The target is UPF0102 protein HMPREF9709_00868 from Tissierellia.

Target sequence: MSNETKVTGRLGEEIASKFLKKHGYTILERNFTTNFAEADIIALYDDTIVIVEVKTRKNFEYTSASQSVNNIKQVKLKNLGLYYIDKWRLYDYNLRFDIIECYWQIKKINHIINAF

Starting minibinder sequence: MREVVVRVPIDPGSPKSLFARAHLDDDSALDAEDAVAEGDTARATFRVPDDKRIALVMVYAEYPDGSAKAYISKVSGQ

Predicted structure:
Amino acid sequence: MSNETKVTGRLGEEIASKFLKKHGYTILERNFTTNFAEADIIALYDDTIVIVEVKTRKNFEYTSASQSVNNIKQVKLKNLGLYYIDKWRLYDYNLRFDIIECYWQIKKINHIINAF
Amino acid sequence: MREVVVRVPIDPGSPKSLFARAHLDDDSALDAEDAVAEGDTARATFRVPDDKRIALVMVYAEYPDGSAKAYISKVSGQ
């Protein structure tokens, strides 16, 4: 991973975290890692645990209806979400999977709720 | 550092164990120094840096029958 890509990834996660907090989410975890998967952000919204994948892009040249978390990663994140629920005994909470796309050069955020 | 006491509603009963964790406004978390059940309320005590605020508290209760449940309270005014 190049220095520019690594710095851009960190910037996107910070932007996403601030965006979520402004919209009533509480951040529970950043870069939560197990031996089978990593979630960029885990957040709480009302009675819902939200696993958030952050996609960072330079500019808006991609006019994307993007759903770009492949099926293997989707399964891994779903298993991670169930692991998190079990770890903290959050059995009365819903589980949701979102994508946040950050276009850092044009400072645009696209929050895709229930992305998978 | 300052002491913050948070009261979180819980199911009535006598939990076998009680644990509490605070999520702060800087995305970090810290464990309670003490958590005790008082009827239908868990009282949790935190040592919080002066420049930080608690956004949310999770209480984890385990009961003698082996069941366990989490309770969450958003915190305002601290």

Every structure and outcome here came from comparing computer predictions of the complex, and none was measured.

Round 1 tried D25R in a binder loop, where Asp25 made a backbone hydrogen bond to the target's Lys21. The edit was predicted to be affinity-neutral. Arg25 kept the same bond, which probably explains the tolerance, since a main-chain contact needs no particular side chain. The starting design remained the template, meaning the best design so far and the base for the next edit.

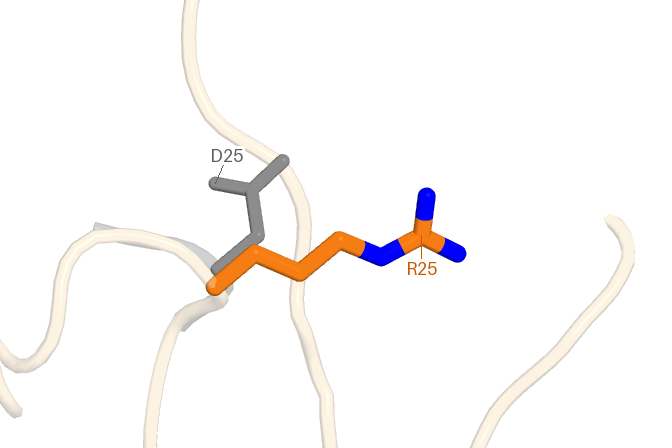
D25R is shown with the old side chain gray and the new one orange; target residues, blue in these close-ups, are too distant to appear here. The close-ups each come from a single predicted structure, whose polar contacts are dashed; the text follows the consensus of the predictions, so the two can differ.

Round 2 paired H23I with M58E. The binder's His23, on strand 2, rested against the target's Leu28, while Met58, on strand 6, had no consistent partner. With both introduced, the modelled complex was much weaker. No reliable binding pose emerged. A carboxylate near a hydrophobic surface may have been costly, but the two effects could not be separated.

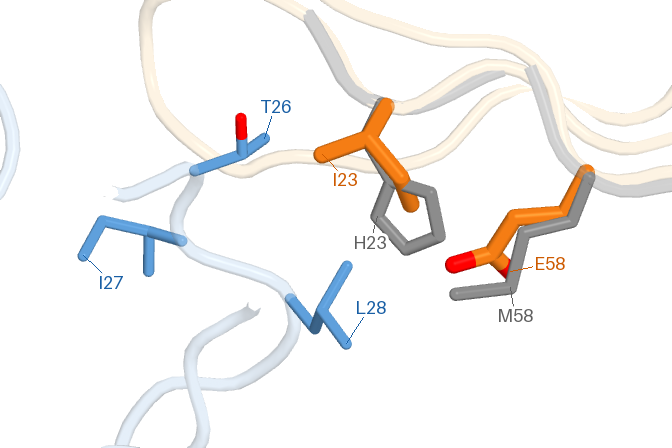
H23I and M58E are overlaid on the template's pose beside target Thr26, Ile27 and Leu28.

Round 3 made D27R on strand 3. Asp27 hydrogen-bonded to the target's Ser17, formed salt bridges with Lys21 and Arg30, and lay against Ile27 and Arg30. Predicted binding came out weaker than for the template. The variant could not be placed with confidence, plausibly because a positive side chain now faced a positive patch.

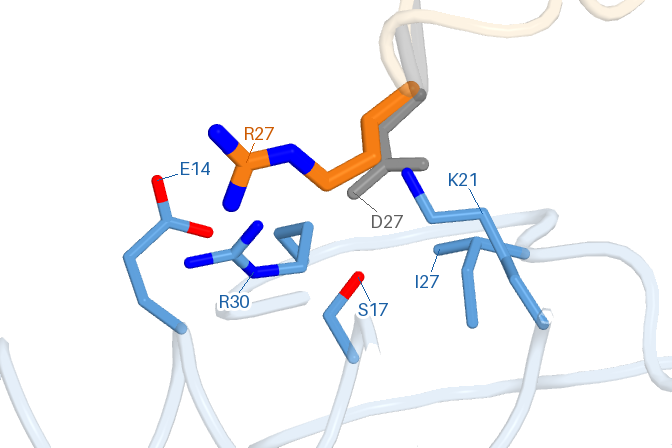
D27R is overlaid on the template's pose among target Glu14, Ser17, Lys21, Ile27 and Arg30.

Round 4 tested K74H on strand 7, where Lys74 hydrogen-bonded to the backbone of the target's Gly24. This was computed to be an affinity-enhancing change. His74 gave up that bond and only grazed the target's Thr26 and Leu44. A compact ring may suit this spot better than a long, charged chain, though such light contacts explain little. K74H was carried forward.

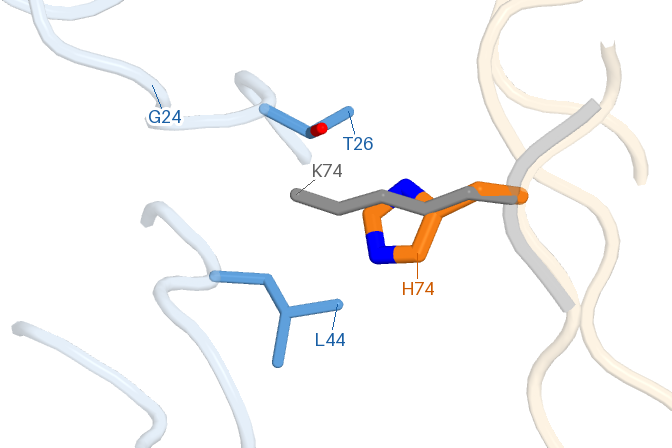
K74H is shown with target Gly24, Thr26 and Leu44.

Round 5 followed with H74S, replacing the ring that brushed the target's Thr26 and Leu44. Once serine was introduced, the predicted complex was weaker. Ser74 made no lasting contact, suggesting that histidine had contributed something beyond the mere removal of lysine. His74 stayed.

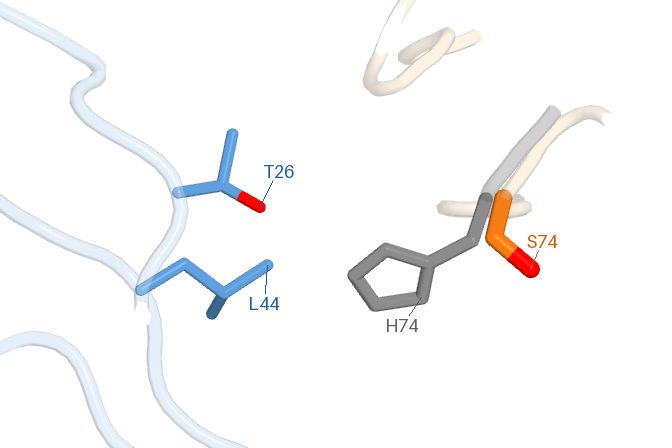
H74S is shown beside target Thr26 and Leu44.

Round 6 combined Y60F on strand 6 with A68V on strand 7. Tyr60 leaned on the target's Trp88, and Ala68 on its Arg89. Modelled binding came out weaker than for the template. Both new residues kept those partners, but binder Lys69 lost its salt bridge to target Asp92, and binder Ala70 lost its main-chain hydrogen bond with Arg89. Strand 7 may have shifted, and either edit could have been responsible.

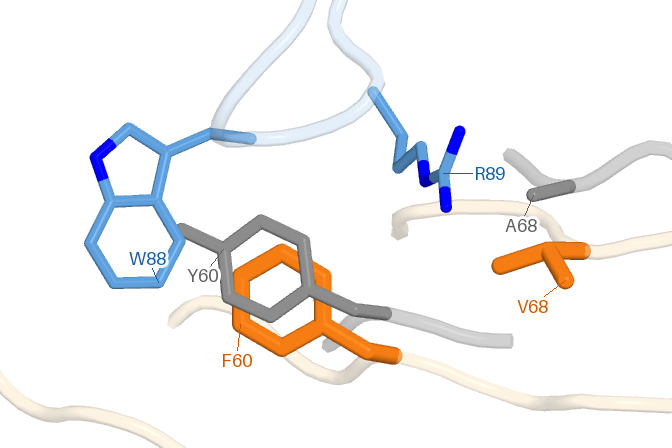
Y60F and A68V are shown with target Trp88 and Arg89.

Round 7 brought together D27W and A68Y, changing the aspartate that paired with the target's Lys21 and Arg30 and the alanine that touched its Arg89. The pair was predicted to reduce affinity sharply. There was no trustworthy pose to inspect. Losing the acid was a likely contributor, given round 3, although the bulk added at position 68 could also have mattered.

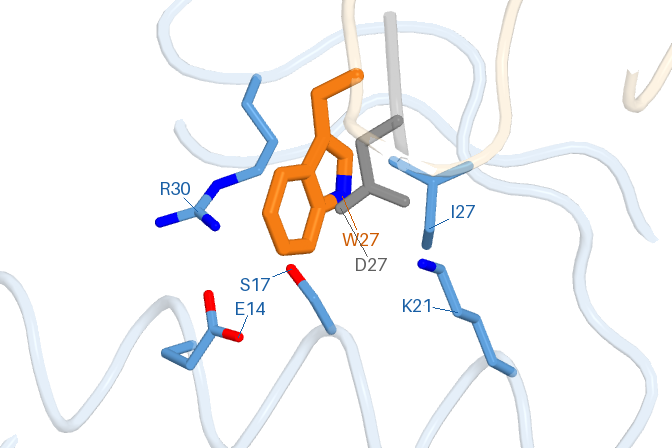
D27W is shown among target Glu14, Ser17, Lys21, Ile27 and Arg30.

Round 8 made L56H on strand 6, where the template's Leu56 sat against the target's Thr26 and Leu44. With histidine there, the computed complex was far weaker. Its arrangement was uncertain, but a flat, polar ring probably substituted poorly for an aliphatic side chain on this largely nonpolar surface.

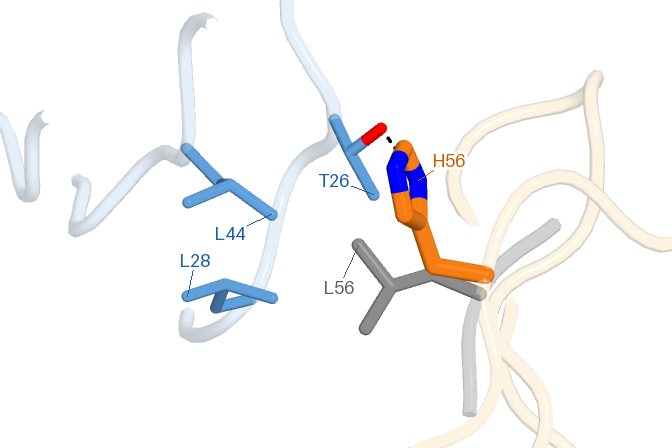
L56H is shown with target Thr26, Leu28 and Leu44.

Round 9 tried R21F on strand 2, where Arg21 lay against the target's Trp88. Predicted binding came out far weaker than for the template, and the binder found no convincing placement. Arginine can offer an indole ring both a flexible chain and a cation-pi interaction, and phenylalanine may have failed to replace these.

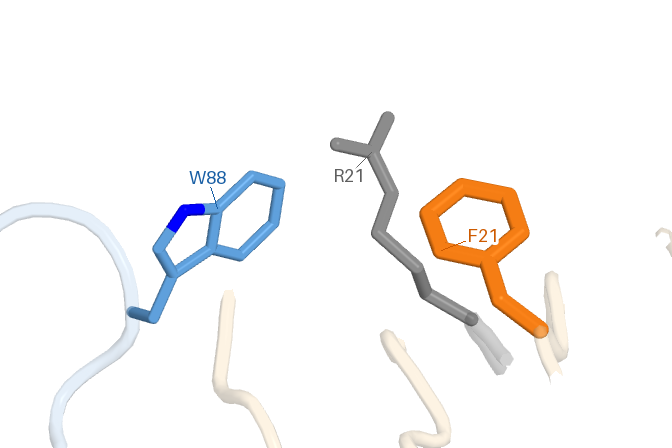
R21F is shown next to target Trp88.

Round 10 tested M58W. In the current template, Met58 touched the target's Leu28. The edit was modelled as affinity-reducing. Trp58 reached the target's Leu28, Tyr84, Trp88 and Leu90, yet binder His23 lost a hydrogen bond to the Leu28 backbone, and binder Ala70 lost its bond with Arg89. The large ring perhaps gained its contacts by disturbing the surrounding fit.

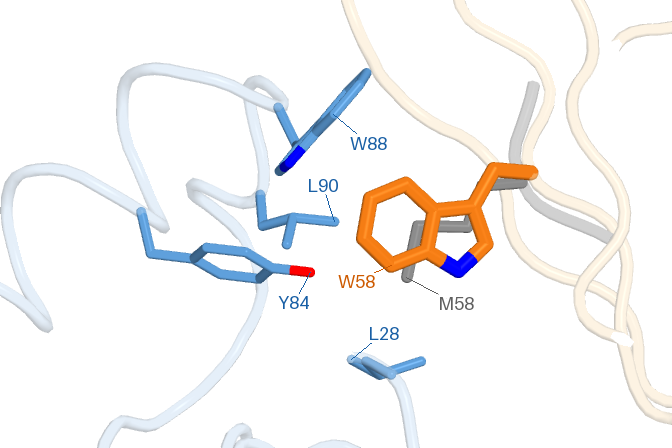
M58W is shown among target Leu28, Tyr84, Trp88 and Leu90.

Round 11 took A68Y alone, at the alanine resting on the target's Arg89. When it was introduced, the predicted complex was weaker. Tyr68 still met Arg89, and binder Ile72 picked up target Leu90, but the main-chain bond from Ala70 disappeared again. As with valine, extra bulk here may have nudged the strand. The loss was smaller than in round 7, implying that D27W had done harm of its own.

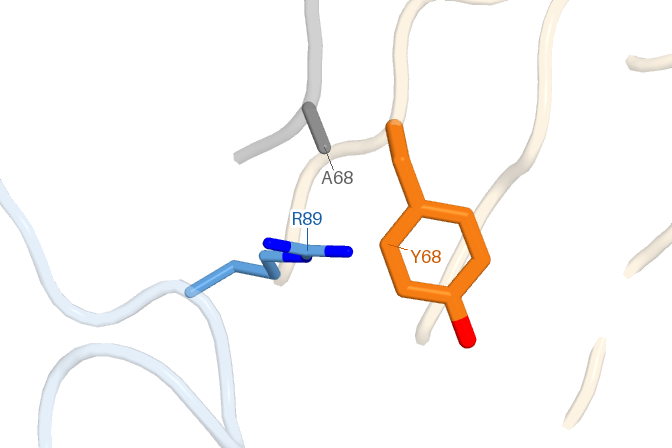
A68Y is shown beside target Arg89.

Round 12 paired H23Y with Y71F. His23 touched the target's Leu28 and hydrogen-bonded to its backbone, whereas Tyr71, on strand 7, had no persistent target contact. Computed binding came out stronger than for the template. Tyr23 lay on Leu28 without the hydrogen bond, and Phe71 still had no steady partner.

Elsewhere, binder Met58 moved from target Leu28 to Trp88 and binder Tyr60 gained Arg89, while Ala68 and the Ala70 backbone let go of Arg89. The repacking may have outweighed the lost bonds, but neither edit could be credited alone. Both joined K74H in the template.

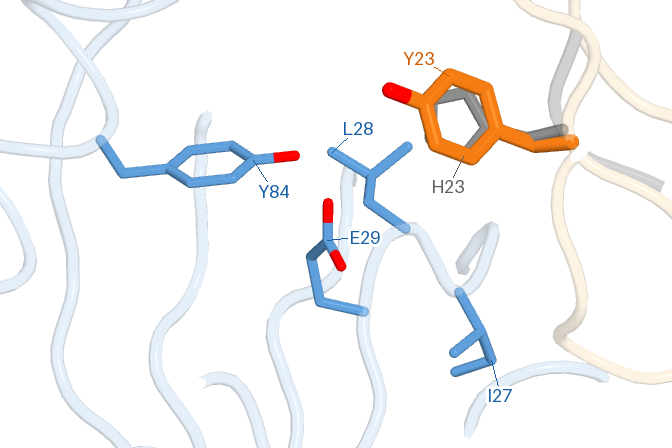
H23Y is shown with target Ile27, Leu28, Glu29 and Tyr84.

Round 13 made S17R at the binder's own Ser17, a strand 2 residue with no regular target contact. The change was predicted to lower affinity. Arg17 found no partner either, although binder Met58 gained target Leu90, and Ala68 and Ala70 recovered their contacts with Arg89. These contacts did not explain the loss, and restoring the main-chain bond was evidently no guarantee of improvement.

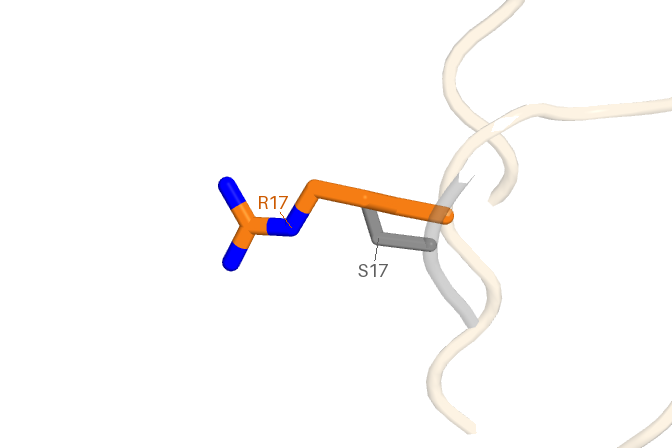
S17R is shown with no target residue near enough to draw.

Round 14 tried D27S, at the aspartate held by the target's Ser17, Lys21 and Arg30. With serine in its place, the modelled complex was much weaker and had no dependable pose. Serine is small and can hydrogen-bond, so the missing negative charge looked a better explanation than crowding for the losses at this position.

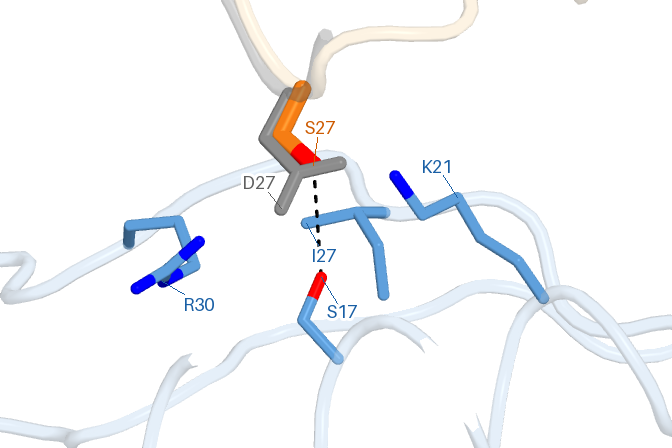
D27S is shown with target Ser17, Lys21, Ile27 and Arg30.

Round 15 tested F19I on strand 2, where Phe19 nestled against the target's Trp88. Expected binding came out weaker than for the template. Ile19 no longer held that contact. Binder Arg21 gained a salt bridge to target Glu29 and binder Ala68 met Arg89, but apparently neither made up for the lost ring-to-ring packing.

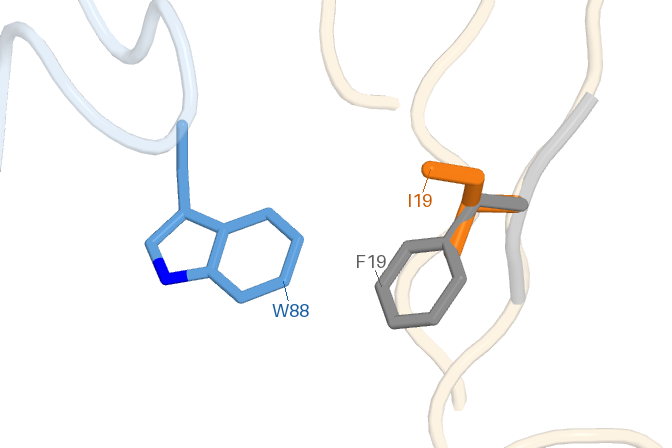
F19I is shown next to target Trp88.

Round 16 introduced R21W at the arginine flanking the target's Trp88. This was computed to be a strongly affinity-reducing change, and the binding geometry was left unresolved. Together with R21F, it suggested that aromatic surface could not stand in for arginine's charge or flexibility.

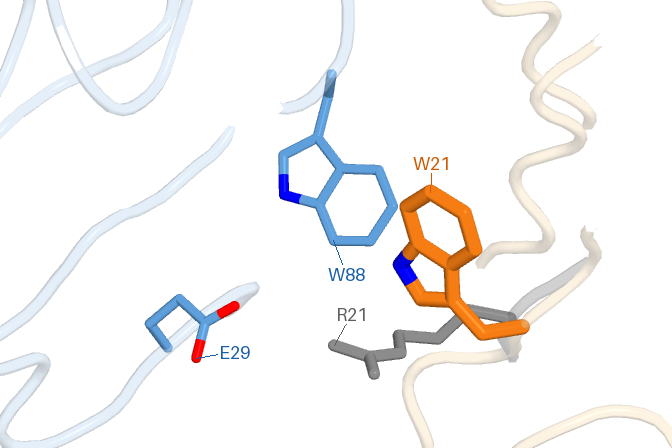
R21W is overlaid on the template's pose beside target Glu29 and Trp88.

Round 17 made D27Y, again replacing the salt-bridge partner of the target's Lys21 and Arg30. With tyrosine introduced, the predicted complex was far weaker. No credible pose was available for reading contacts. Like the other replacements here, tyrosine lacked the carboxylate that this basic patch appeared to need.

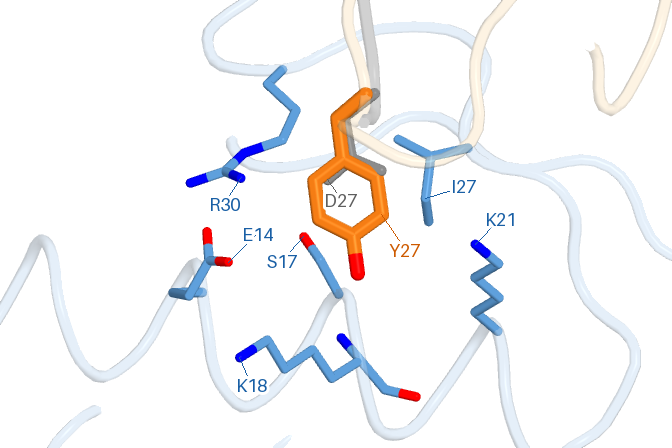
D27Y is shown among target Glu14, Ser17, Lys18, Lys21, Ile27 and Arg30.

Round 18 tried A70S on strand 7, where Ala70 rested on the target's Leu90. Modelled binding came out far stronger than for the template. Ser70 kept the Leu90 contact and added a hydrogen bond to the backbone of target Trp88, while binder Leu56 lost touch with Leu44. The hydroxyl was probably small enough to reach a polar backbone group without crowding its neighbours. A70S entered the template.

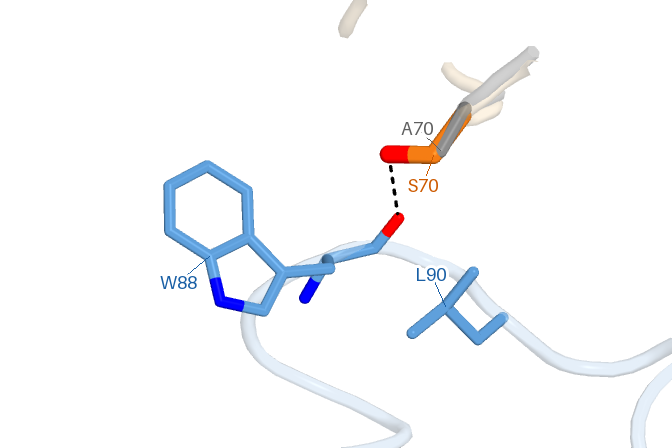
A70S is shown with target Trp88 and Leu90.

Round 19 combined L24F with K69L. Leu24, on strand 2, had no stable target contact, and Lys69, on strand 7, formed a salt bridge with the target's Asp92. The pair was predicted to reduce affinity greatly. Phe24 still lacked a partner, and Leu69 only skimmed target Trp88 and Arg89, although binder Met58 gained Leu90. The missing salt bridge was the most visible suspect, but an effect of L24F on the binder's fold could not be excluded. Neither edit was kept.

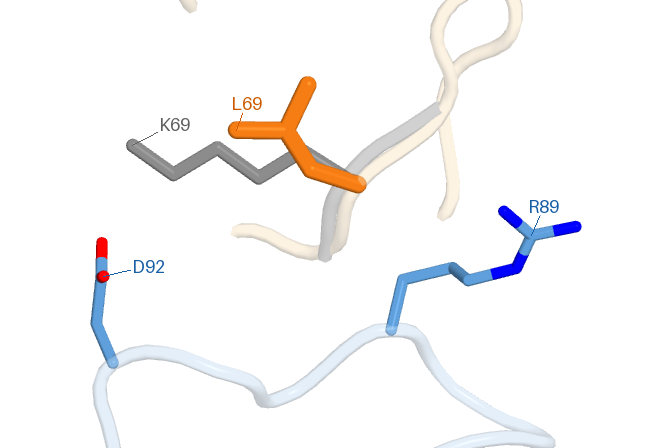
K69L is shown beside target Arg89 and Asp92.

The best design overall was the template from round 18, carrying H23Y, A70S, Y71F and K74H. It was predicted to bind far better than the starting design, and its interface was modelled with confidence.

Final sequence: MREVVVRVPIDPGSPKSLFARAYLDDDSALDAEDAVAEGDTARATFRVPDDKRIALVMVYAEYPDGSAKSFISHVSGQ

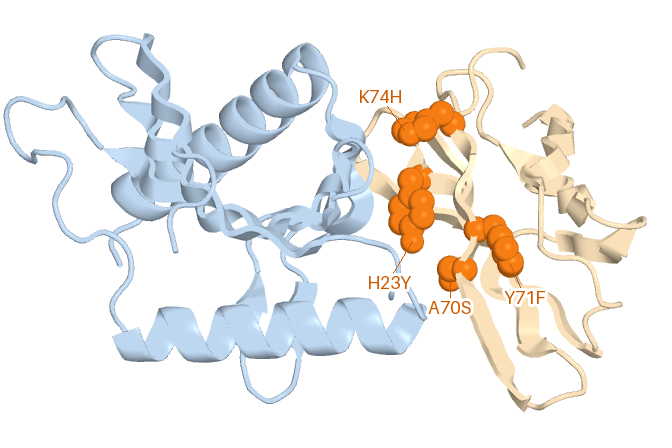
The whole final complex is shown with the target pale blue, the binder pale orange and the side chains that differ from the start as orange spheres.

For this target, the predictions favored an aspartate at binder position 27, facing the target's Ser17, Lys21 and Arg30. Around the target's Trp88, they favored an aromatic Phe19 and a cationic Arg21, with Met58 and Tyr60 completing the packing. A small hydroxyl side chain, Ser70, reached the Trp88 backbone and gave the largest predicted gain. Along the target's Thr26, Leu28, Leu44 and Tyr93, the best binder presented a mostly hydrophobic face of Tyr23, Leu56 and the untested Ile72. Lys69 opposite target Asp92 looked worth keeping, as did Tyr23 with Phe71, though that evidence came from paired edits. Histidine was preferred to lysine or serine at position 74, despite having no firm contact in the final model, and position 25 tolerated a charge reversal.

The predictions argued against removing the acid at binder position 27, putting aromatics at 21, trading the ring at 19 for isoleucine, making 56 polar, enlarging 58 or 68, or placing arginine at 17. They favored matched charges and side chains that fitted the existing packing, and extra contacts alone were no assurance of tighter predicted binding.